Redesigning a minibinder against DNA primase

The target is DNA primase: MIAALYVDPAGTYGELDGVDCWGDDRDARLYPGPHAVVAHPPCARWGRYWFGGPSVRVRRGLGDDDGCFAAAVAAVRRWGGVLEHPEATHAWSRHGISSPPRSGGWIRASIDELGSWTCCVEQGHYGHRARKATWLYAVGIVPPPLIWGPGPGERMAVGGAGYHSAEERAAARAAGTLRRGGRMGKKDRAATPPAFRDALIEMVRSVRR

The starting binder: DYDFYDIFFNEDNFDDDEDDDDVDEWIDFVEEKMAPVAKDLDKMSTEELDEIGYKVFEEFLER

In silico complex, binder last:
């Protein structure tokens, strides 16, 4: 049995036997254990746009997520497992986790915390439509080889427009064929592709008990 | 390895009420602002890139 925290039960984790989903109607901050966890806590107040976005009227506060990340990282530390957040999340430094290299590879999450690891991996290697650079924090796992480095996929903010590089977009602008709008919807941006879900679940199964 | 699109547009944490026109203007602003120095971005730490991004964003809001 594995607990999947901050996931939609109708999503990709709900298809799996032996996975107990903690979605919107089961407050994942209250997860009591005892199972190892895969956690996808809300990231909106932690990423590069923690204050809002281009249309912001009232700035948001850094880390104002009702304690969701703090509870998720505590659950991973307590029960073992893996936590997923976007690349460059401010939550790492706030919680004493080292920034992993963009080129990939597992590093120790902290010099003082044995058995904890962090890495940067792109979900485009695992079937996500966008590259979606991602930080993982894991405790009590055997660090598996993942597919490292730049992957296939669209940029998230221009994903619906179909561009895969600044050069591609600049060429379209010069040719008068630049596409605008049509971005990937929030549900699709946030969805965990089945191959990435499987990689994370396999990590959690390696938690020793 | 990365261009400025990888750095500034890997976000899935825009708020729900973002206007597509404002997002498109932001992308154009970043492209114009950062394209001349894009090669230097590969050598910067995550923290340096975040600081530059925040300063560019402040400039965008005041345009």
């Amino acid at each position: 049995m594995i607990a999947a925290l901050y996931v939609d039960p109708a999503g990709t984790y709900g298809e799996l036997d032996g996975v107990d989903c903690w979605g919107d109607d089961r407050d994942a901050r209250l997860y009591p254990g005892p199972h190892a966890v895969v956690a996808h806590p809300p990231c909106a107040r932690w990423g590069r746009y923690w204050f809002g976005g281009p249309s912001v009227r009232v700035r948001r506060g850094l880390g104002d997520d009702d304690g969701c990340f703090a509870a998720a990282v505590a659950a991973v530390r307590r029960w073992g497992g893996v936590l997923e957040h976007p690349e460059a999340t401010h939550a790492w430094s706030r919680h004493g986790i080292s920034s992993p290299p963009r080129s990939g590879g597992w590093i120790r999450a902290s010099i003082d915390e044995l058995g904890s690891w962090t890495c940067c991996v792109e979900q485009g290697h695992y079937g996500h439509r966008a590259r979606k650079a991602t930080w993982l924090y894991a405790v009590g796992i055997v660090p598996p080889p993942l597919i490292w480095g730049p992957g296939p996929g669209e940029r998230m903010a221009v994903g619906g427009a179909g561009y895969h590089s600044a050069e591609e977009r600049a060429a379209a602008r010069a040719a008068g064929t630049l596409r605008r709008g049509g971005r990937m919807g929030k549900k699709d941006r946030a969805a965990t592709p089945p191959a990435f879900r499987d990689a994370l679940i396999e990590m959690v199964r390696s938690v020793r008990r | 390895d990365y261009d400025f699109y990888d750095i500034f547009f890997n976000e899935d944490n825009f708020d729900d009420d973002e206007d597509d026109d404002d997002v498109d203007e932001w992308i154009d602003f970043v492209e114009e602002k950062m394209a001349p120095v894009a090669k230097d971005l590969d050598k910067m730490s995550t923290e340096e890139l975040d600081e530059i991004g925040y300063k560019v964003f402040e400039e965008f809001l005041e345009r």

All structures and binding outcomes here are computed predictions, not measurements.

Binder Val23 rests against target Arg183, while binder Trp26 touches target Tyr49 and Pro54 and hydrogen-bonds to that tyrosine. What does V23I/W26F do?

Result: The design ranks better and becomes the reference, the base for further edits. Ile23 also reaches target Pro54, and Phe26 keeps the packing without the hydrogen bond, suggesting that nonpolar contact matters more here.

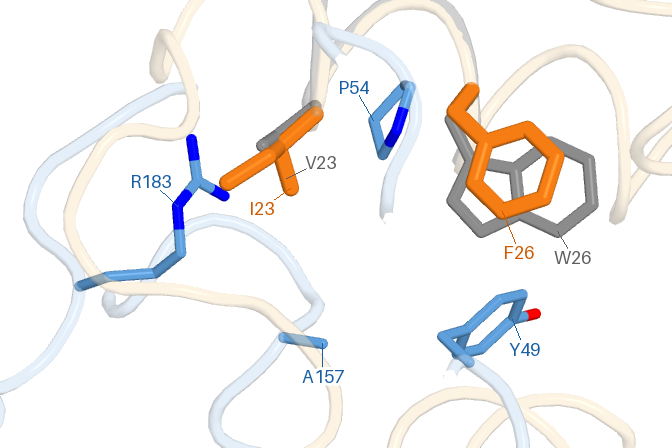
W26F and V23I, with old side chains gray, new ones orange, and target Tyr49, Pro54 and Arg183 blue. Dashes in these pictures mark polar contacts in a single prediction; only those that persist from model to model count as bonds in the text.

What about N13D/E18F/E31D/D50E? On the target, Asn13 touches Tyr49, Glu18 hydrogen-bonds to Gly53 and Ser55, Glu31 pairs with Arg169 and Arg173, and Asp50 pairs with Arg48.

Result: By the model, binding is far less likely. The binder docks differently, with Asp13 meeting target Arg45 and Phe18 lacking the glutamate's hydrogen bonds. The rearrangement obscures each edit's share.

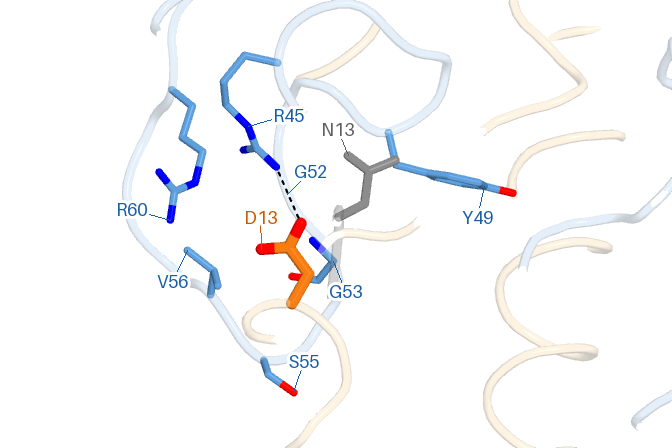
N13D near target Arg45, Gly53 and Ser55, with the old binder overlaid on the new pose.

How does N13Y/I27V fare, given that loop residue Asn13 touches target Tyr49 and helical Ile27 meets target Ala157 and Val158?

Result: It underperforms in silico. Tyr13 spreads across target Gly47 to Tyr49 and bonds to Glu87's backbone, but Val27 touches only target Arg169. Shortening this side chain may sacrifice useful nonpolar packing.

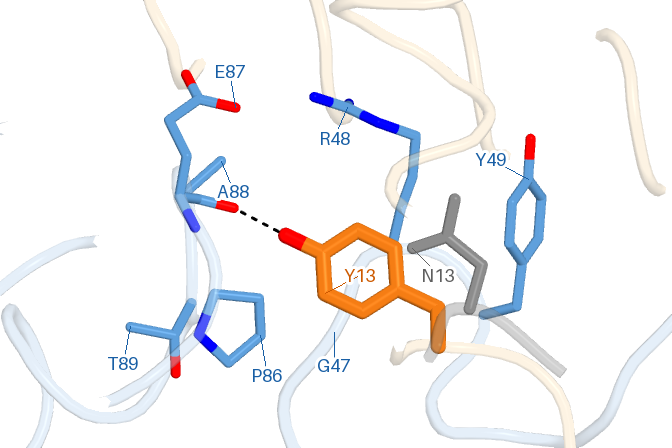
N13Y beside target Arg48, Tyr49 and Glu87.

Binder Tyr2 hydrogen-bonds to target Arg102's backbone, Asp17 has no lasting partner, and Ile23 lies against target Pro54 and Arg183. What follows from Y2W/D17Q/I23D?

Result: The design ranks far worse. Trp2 loses the hydrogen bond, Gln17 grazes target Ser55, and Asp23 forms a salt bridge with target Arg183 but leaves Pro54. The added charge pair apparently cannot offset the losses.

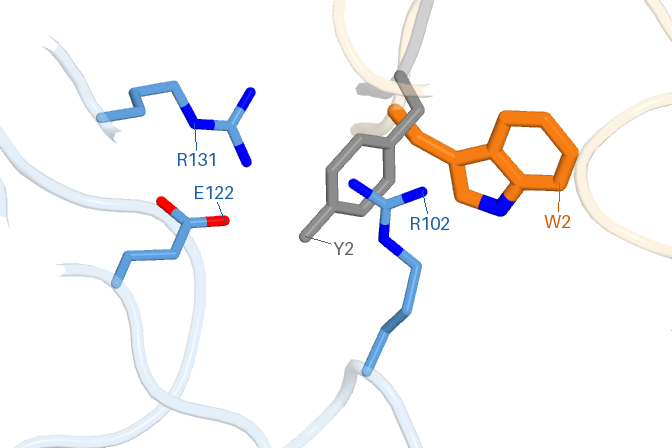
Y2W with target Arg102, Glu122 and Arg131.

What happens with N10F/L49E, where Asn10 hydrogen-bonds to target Ala133's backbone and Leu49 only brushes target Arg48 and Arg102?

Result: The pair is predicted to destabilize the complex. Phe10 loses the bond and finds little packing. Glu49 pairs with target Arg102 but approaches Glu87, where repulsion may cancel the benefit.

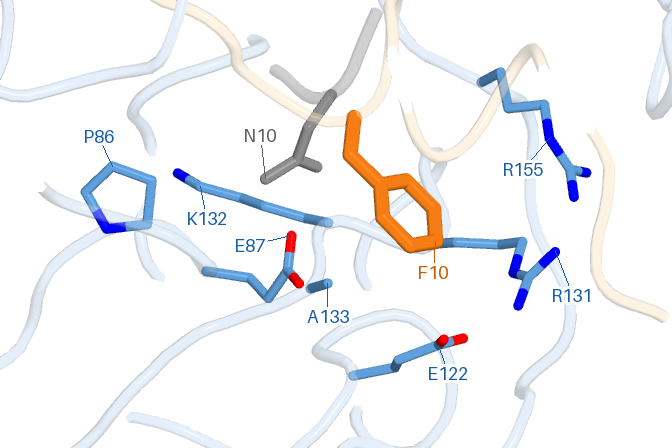
N10F near target Glu87, Lys132 and Ala133.

Binder Tyr5 nestles among target Arg155, Val158, Ala166 and Arg169. Phe14 and Asp22 both touch target Pro54, and Leu61 meets target Val56. How does Y5Q/F14Q/D22S/L61A compare?

Result: It ranks worse and adopts another pose. Gln5 moves to target Arg48, while the other new residues make little or no contact. The larger side chains probably helped seat the binder.

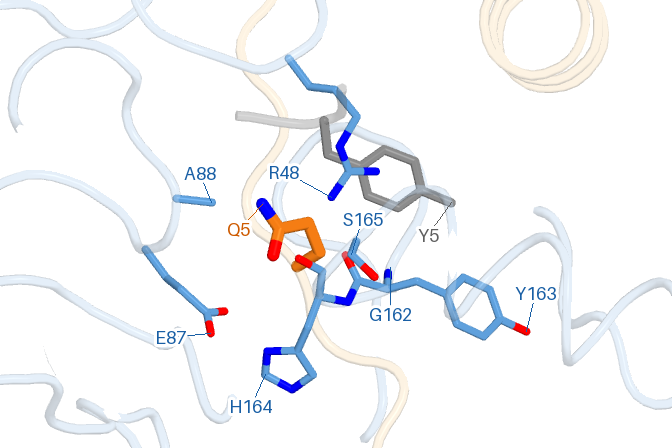
Y5Q near target Arg48 and Glu87, with the old binder superposed on the new pose.

In the binder's last helix, Thr46 touches target Ala88, Tyr54 meets target Phe51, and Phe57 covers target Tyr49 and Phe51 to Gly53. What does T46E/Y54K/F57I bring?

Result: This design outperforms the reference in silico and replaces it. Glu46 bonds to target Arg102's backbone, Lys54 skims target His90, and Ile57 retains target Tyr49 and Phe51. An acid near arginine plausibly helps, though no edit is isolated.

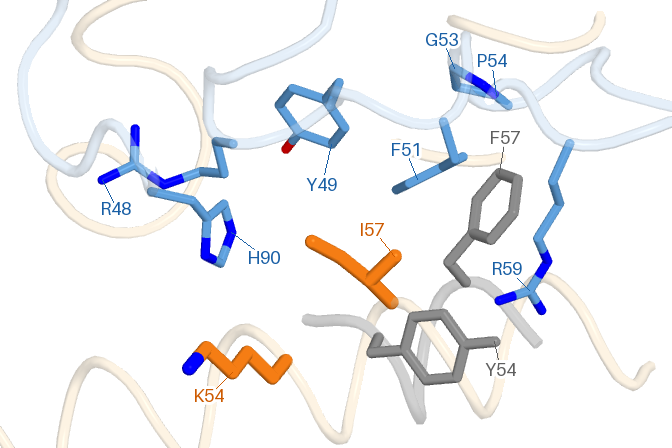
F57I and Y54K with target Tyr49, Phe51 and His90.

What of the loop edits D1Q/E18D/D19T? Asp1 has no stable contact, Glu18 hydrogen-bonds to target Ser55's side chain and backbone, and Asp19's backbone bonds to the same serine.

Result: The complex is predicted to be strongly destabilized. Gln1 hardly engages and Thr19 keeps its bond, but Asp18 loses the bond to the serine's side chain. Glutamate's extra reach may matter.

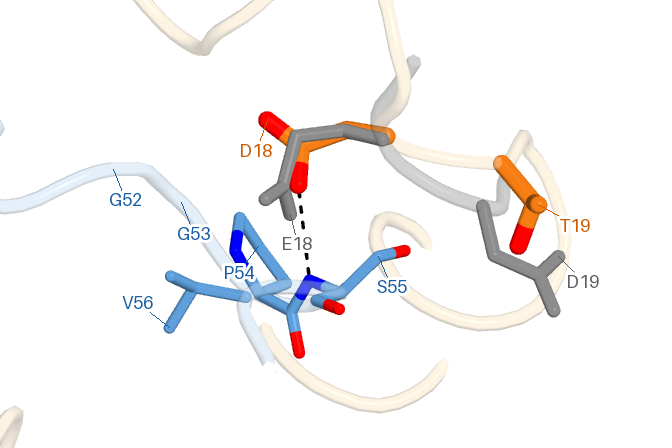
E18D and D19T beside target Gly53, Pro54 and Ser55.

Binder Phe4 sits on target Ala166, and Ile57 on target Tyr49 and Phe51. Where does F4L/I57E rank?

Result: Far worse than the reference. Leu4 keeps its partner, whereas Glu57 loses target Tyr49. A carboxylate probably suits this aromatic patch poorly, since it must shed water to pack.

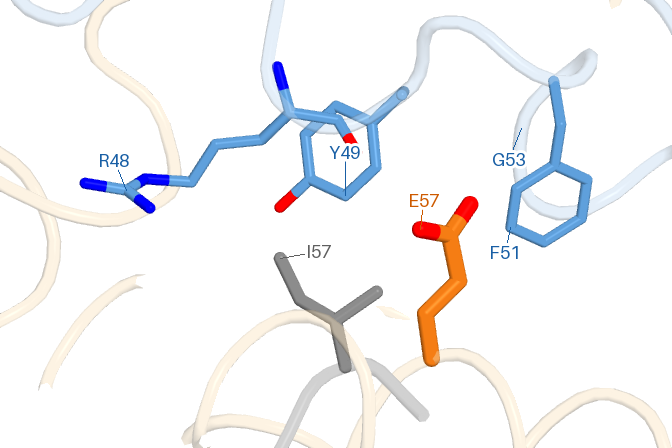
I57E with target Tyr49 and Phe51.

How does E11L/L61F do, when loop residue Glu11 lies against target Pro86, Lys132 and Ala133, and Leu61 against target Phe51?

Result: It underperforms heavily in silico. Leu11 relocates toward target Met156 and Arg189, and Phe61 adds packing around target Pro54. Binder Asp6 now approaches target Glu122, so rearrangement and repulsion may outweigh that packing.

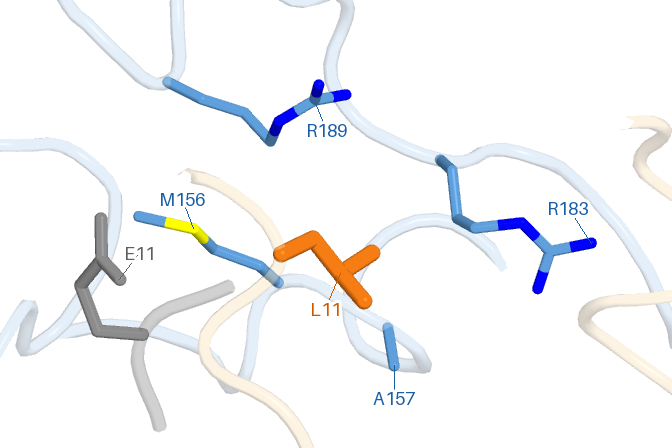
E11L near target Met156 and Arg189, with the old binder overlaid on the new pose.

Binder Glu11 adjoins target Lys132, while Asp24 pairs with target Arg183 and bonds to Gly181's backbone. What comes of E11P/D24E?

Result: The model finds binding less likely. Pro11 shifts to target Val158 and Arg189, and Glu24 keeps only its packing against target Arg180. Proline may constrain the loop, and the longer acid may fit poorly.

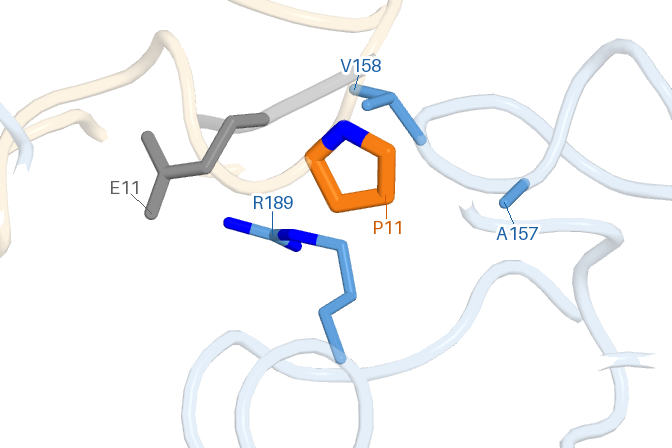
E11P near target Val158 and Arg189, with the old binder superposed on the new pose.

And E11I/L61Y, again starting with Glu11 by target Lys132 and Leu61 on target Phe51?

Result: It ranks worse. Ile11 settles by target Met156, Ala157 and Arg189, and Tyr61 adds target Val56 and Arg59. Binder Asp15 loses its backbone bond to target Gly52, suggesting a disturbed loop.

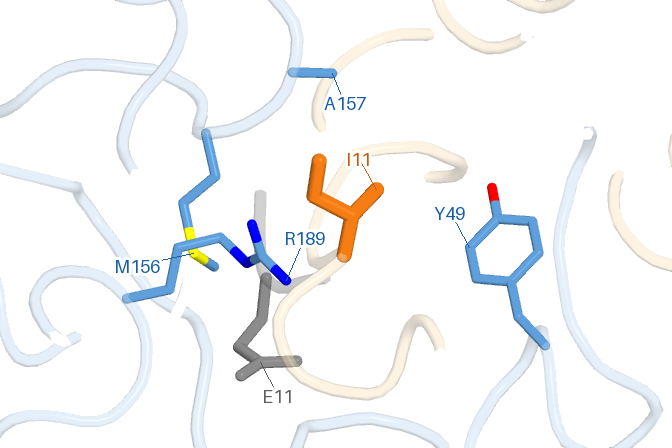
E11I near target Met156, Ala157 and Arg189, with the old binder laid over the new pose.

On the target, Phe4 touches Ala166, Ile23 touches Pro54 and Arg183, and Ile27 touches Val158 and Arg169. What is the effect of F4L/I23Y/I27K?

Result: The edits are predicted to destabilize the complex, and the pose shifts. Leu4 holds its contact, but Tyr23 leaves target Pro54 and Lys27 leaves target Val158. Lysine's positive charge is probably unwelcome beside target Arg169.

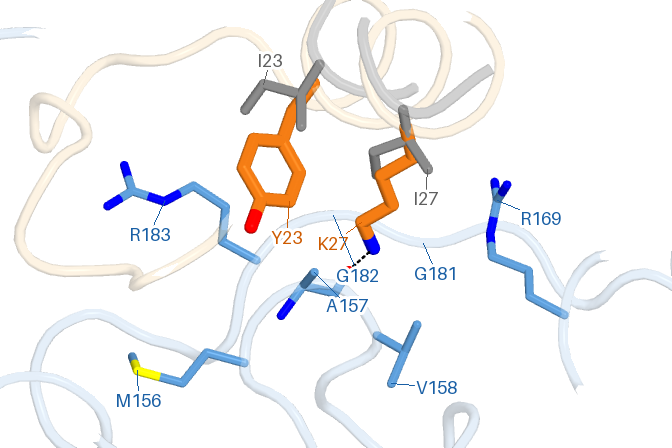
I27K and I23Y with target Val158, Arg169 and Arg183.

Binder Asp1 and Asp42 lack lasting contacts, Phe9 covers target Ala157 and Val158, and Asn13 bonds to the backbones of target Ala44 and Tyr49. How does D1Q/F9L/N13Y/D42N fare?

Result: More likely to bind by the model, it becomes the reference. Gln1 and Asn42 stay free, Leu9 keeps target Val158, and Tyr13 again lines target Gly47 to Tyr49 and bonds to Glu87's backbone. N13Y's earlier setback may therefore reflect I27V, although the surrounding sequence also differs.

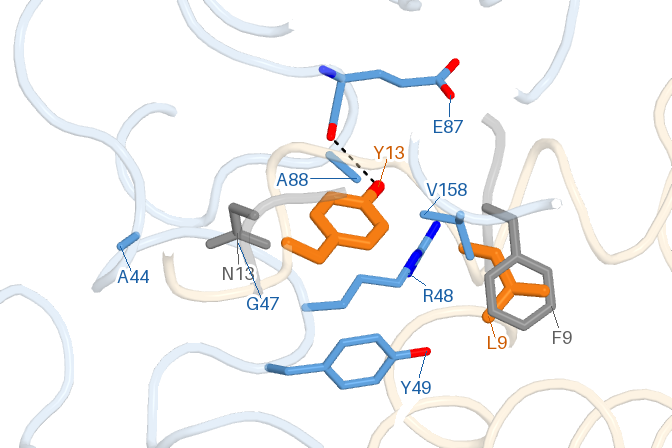
N13Y and F9L with target Arg48, Tyr49, Glu87 and Val158.

What does E11Q/D12A/D20S/I57Q do? Glu11 now touches target Ala157 and Arg189, Asp12 and Asp20 pair with target Lys132 and Arg183 respectively, and Ile57 meets target Tyr49 and Phe51.

Result: The design ranks far worse. Those salt bridges vanish, Gln11 moves to target Arg48, and Gln57 trades target Tyr49 for bonds to nearby backbone. Lost charge and lost packing could both contribute.

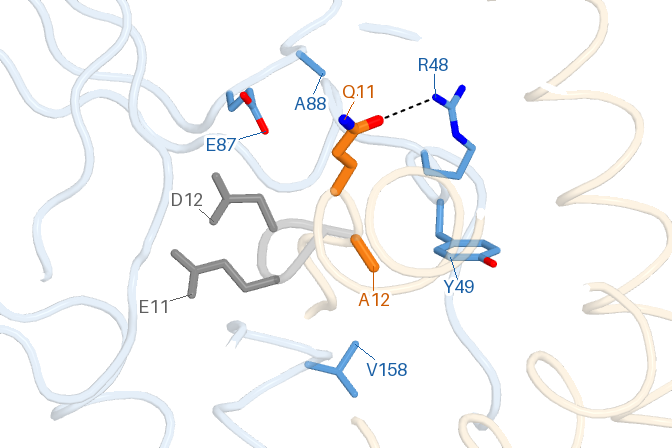
E11Q and D12A near target Arg48 and Tyr49, with the old binder overlaid on the new pose.

Binder Tyr2, Tyr5 and Asn10 hydrogen-bond to target Arg102, Arg169 and Ala133 respectively, and Asp24 pairs with target Arg183. What about Y2K/Y5W/N10W/D24W?

Result: In silico, it underperforms by a wide margin. Lys2 disengages, and the tryptophans find packing but reproduce none of those polar interactions. Bulk seems a poor substitute.

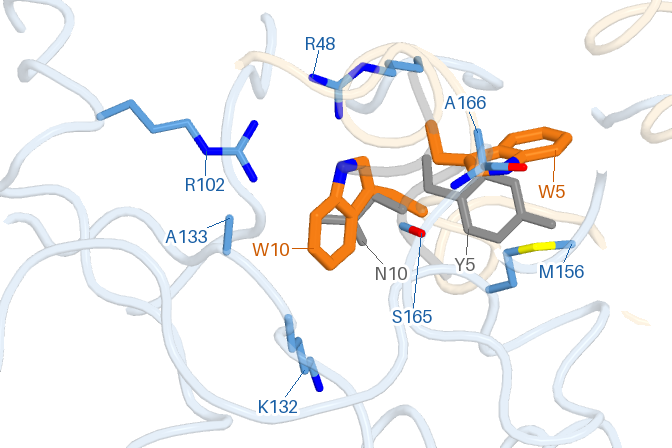
Y5W and N10W with target Arg48, Ala133, Met156 and Ala166.

Binder Ile7 contacts target Arg48 and Arg102, Glu11 target Ala157 and Arg189, Ile27 target Val158 and Arg169, and Phe60 target Pro54. How does I7V/E11P/I27V/F60W compare?

Result: It is less likely to bind, by the model. Val7 leaves target Arg102, while Pro11 and Trp60 gain hydrogen bonds to target Arg189 and Pro54. Val27 again misses target Val158, a possible cost alongside the removed acid.

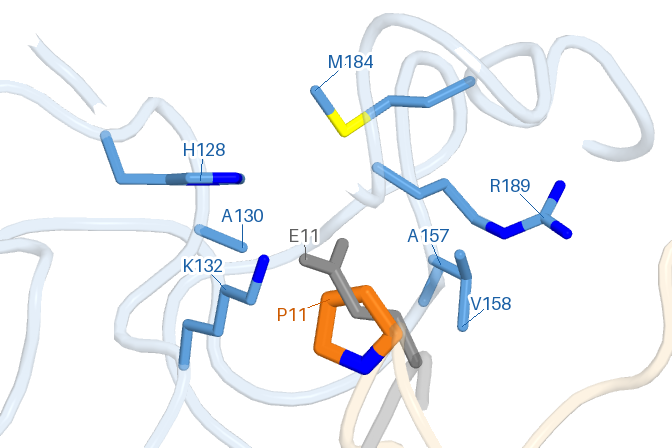
E11P beside target Ala130, Lys132 and Arg189.

The best design carries V23I/W26F, T46E/Y54K/F57I and D1Q/F9L/N13Y/D42N. It ranks far better than the start, and its interface is confidently predicted.

Its sequence: QYDFYDIFLNEDYFDDDEDDDDIDEFIDFVEEKMAPVAKDLNKMSEEELDEIGKKVIEEFLER

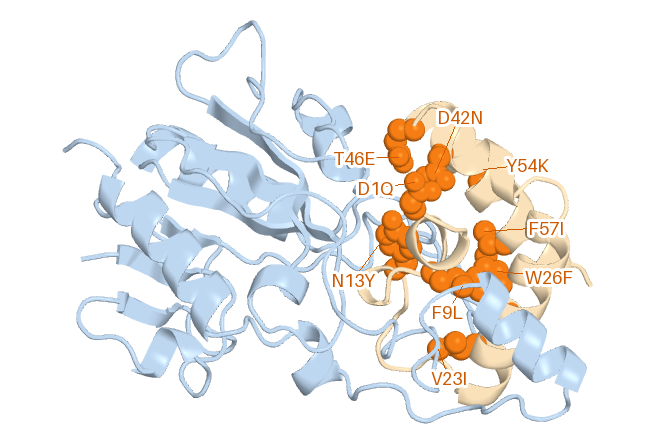
The final complex, with the target pale blue, the binder pale orange and side chains changed from the start as orange spheres.

The predictions favor an acidic binder for this arginine-rich surface. Binder Asp3 and Asp6 pair with target Arg155, Asp12 with target Lys132, Asp20 and Asp24 with target Arg183, Asp28 and Glu31 with target Arg169, and Glu46 and Asp50 with target Arg48. They also favor nonpolar or aromatic side chains at binder positions 13, 14, 26, 57 and 61 around target Tyr49, Phe51 and Pro54, isoleucine at 23 and 27, and hydrogen bonding from binder Tyr2, Tyr5, Asn10 and Glu18.

Because the edits come in groups, individual preferences remain inferences. The predictions argue against polar residues at binder position 57, charges at 23 or 27, and changing the length of the acids at 18 and 24. Every design replacing binder Glu11 also ranks worse, although its contacts do not clearly explain why.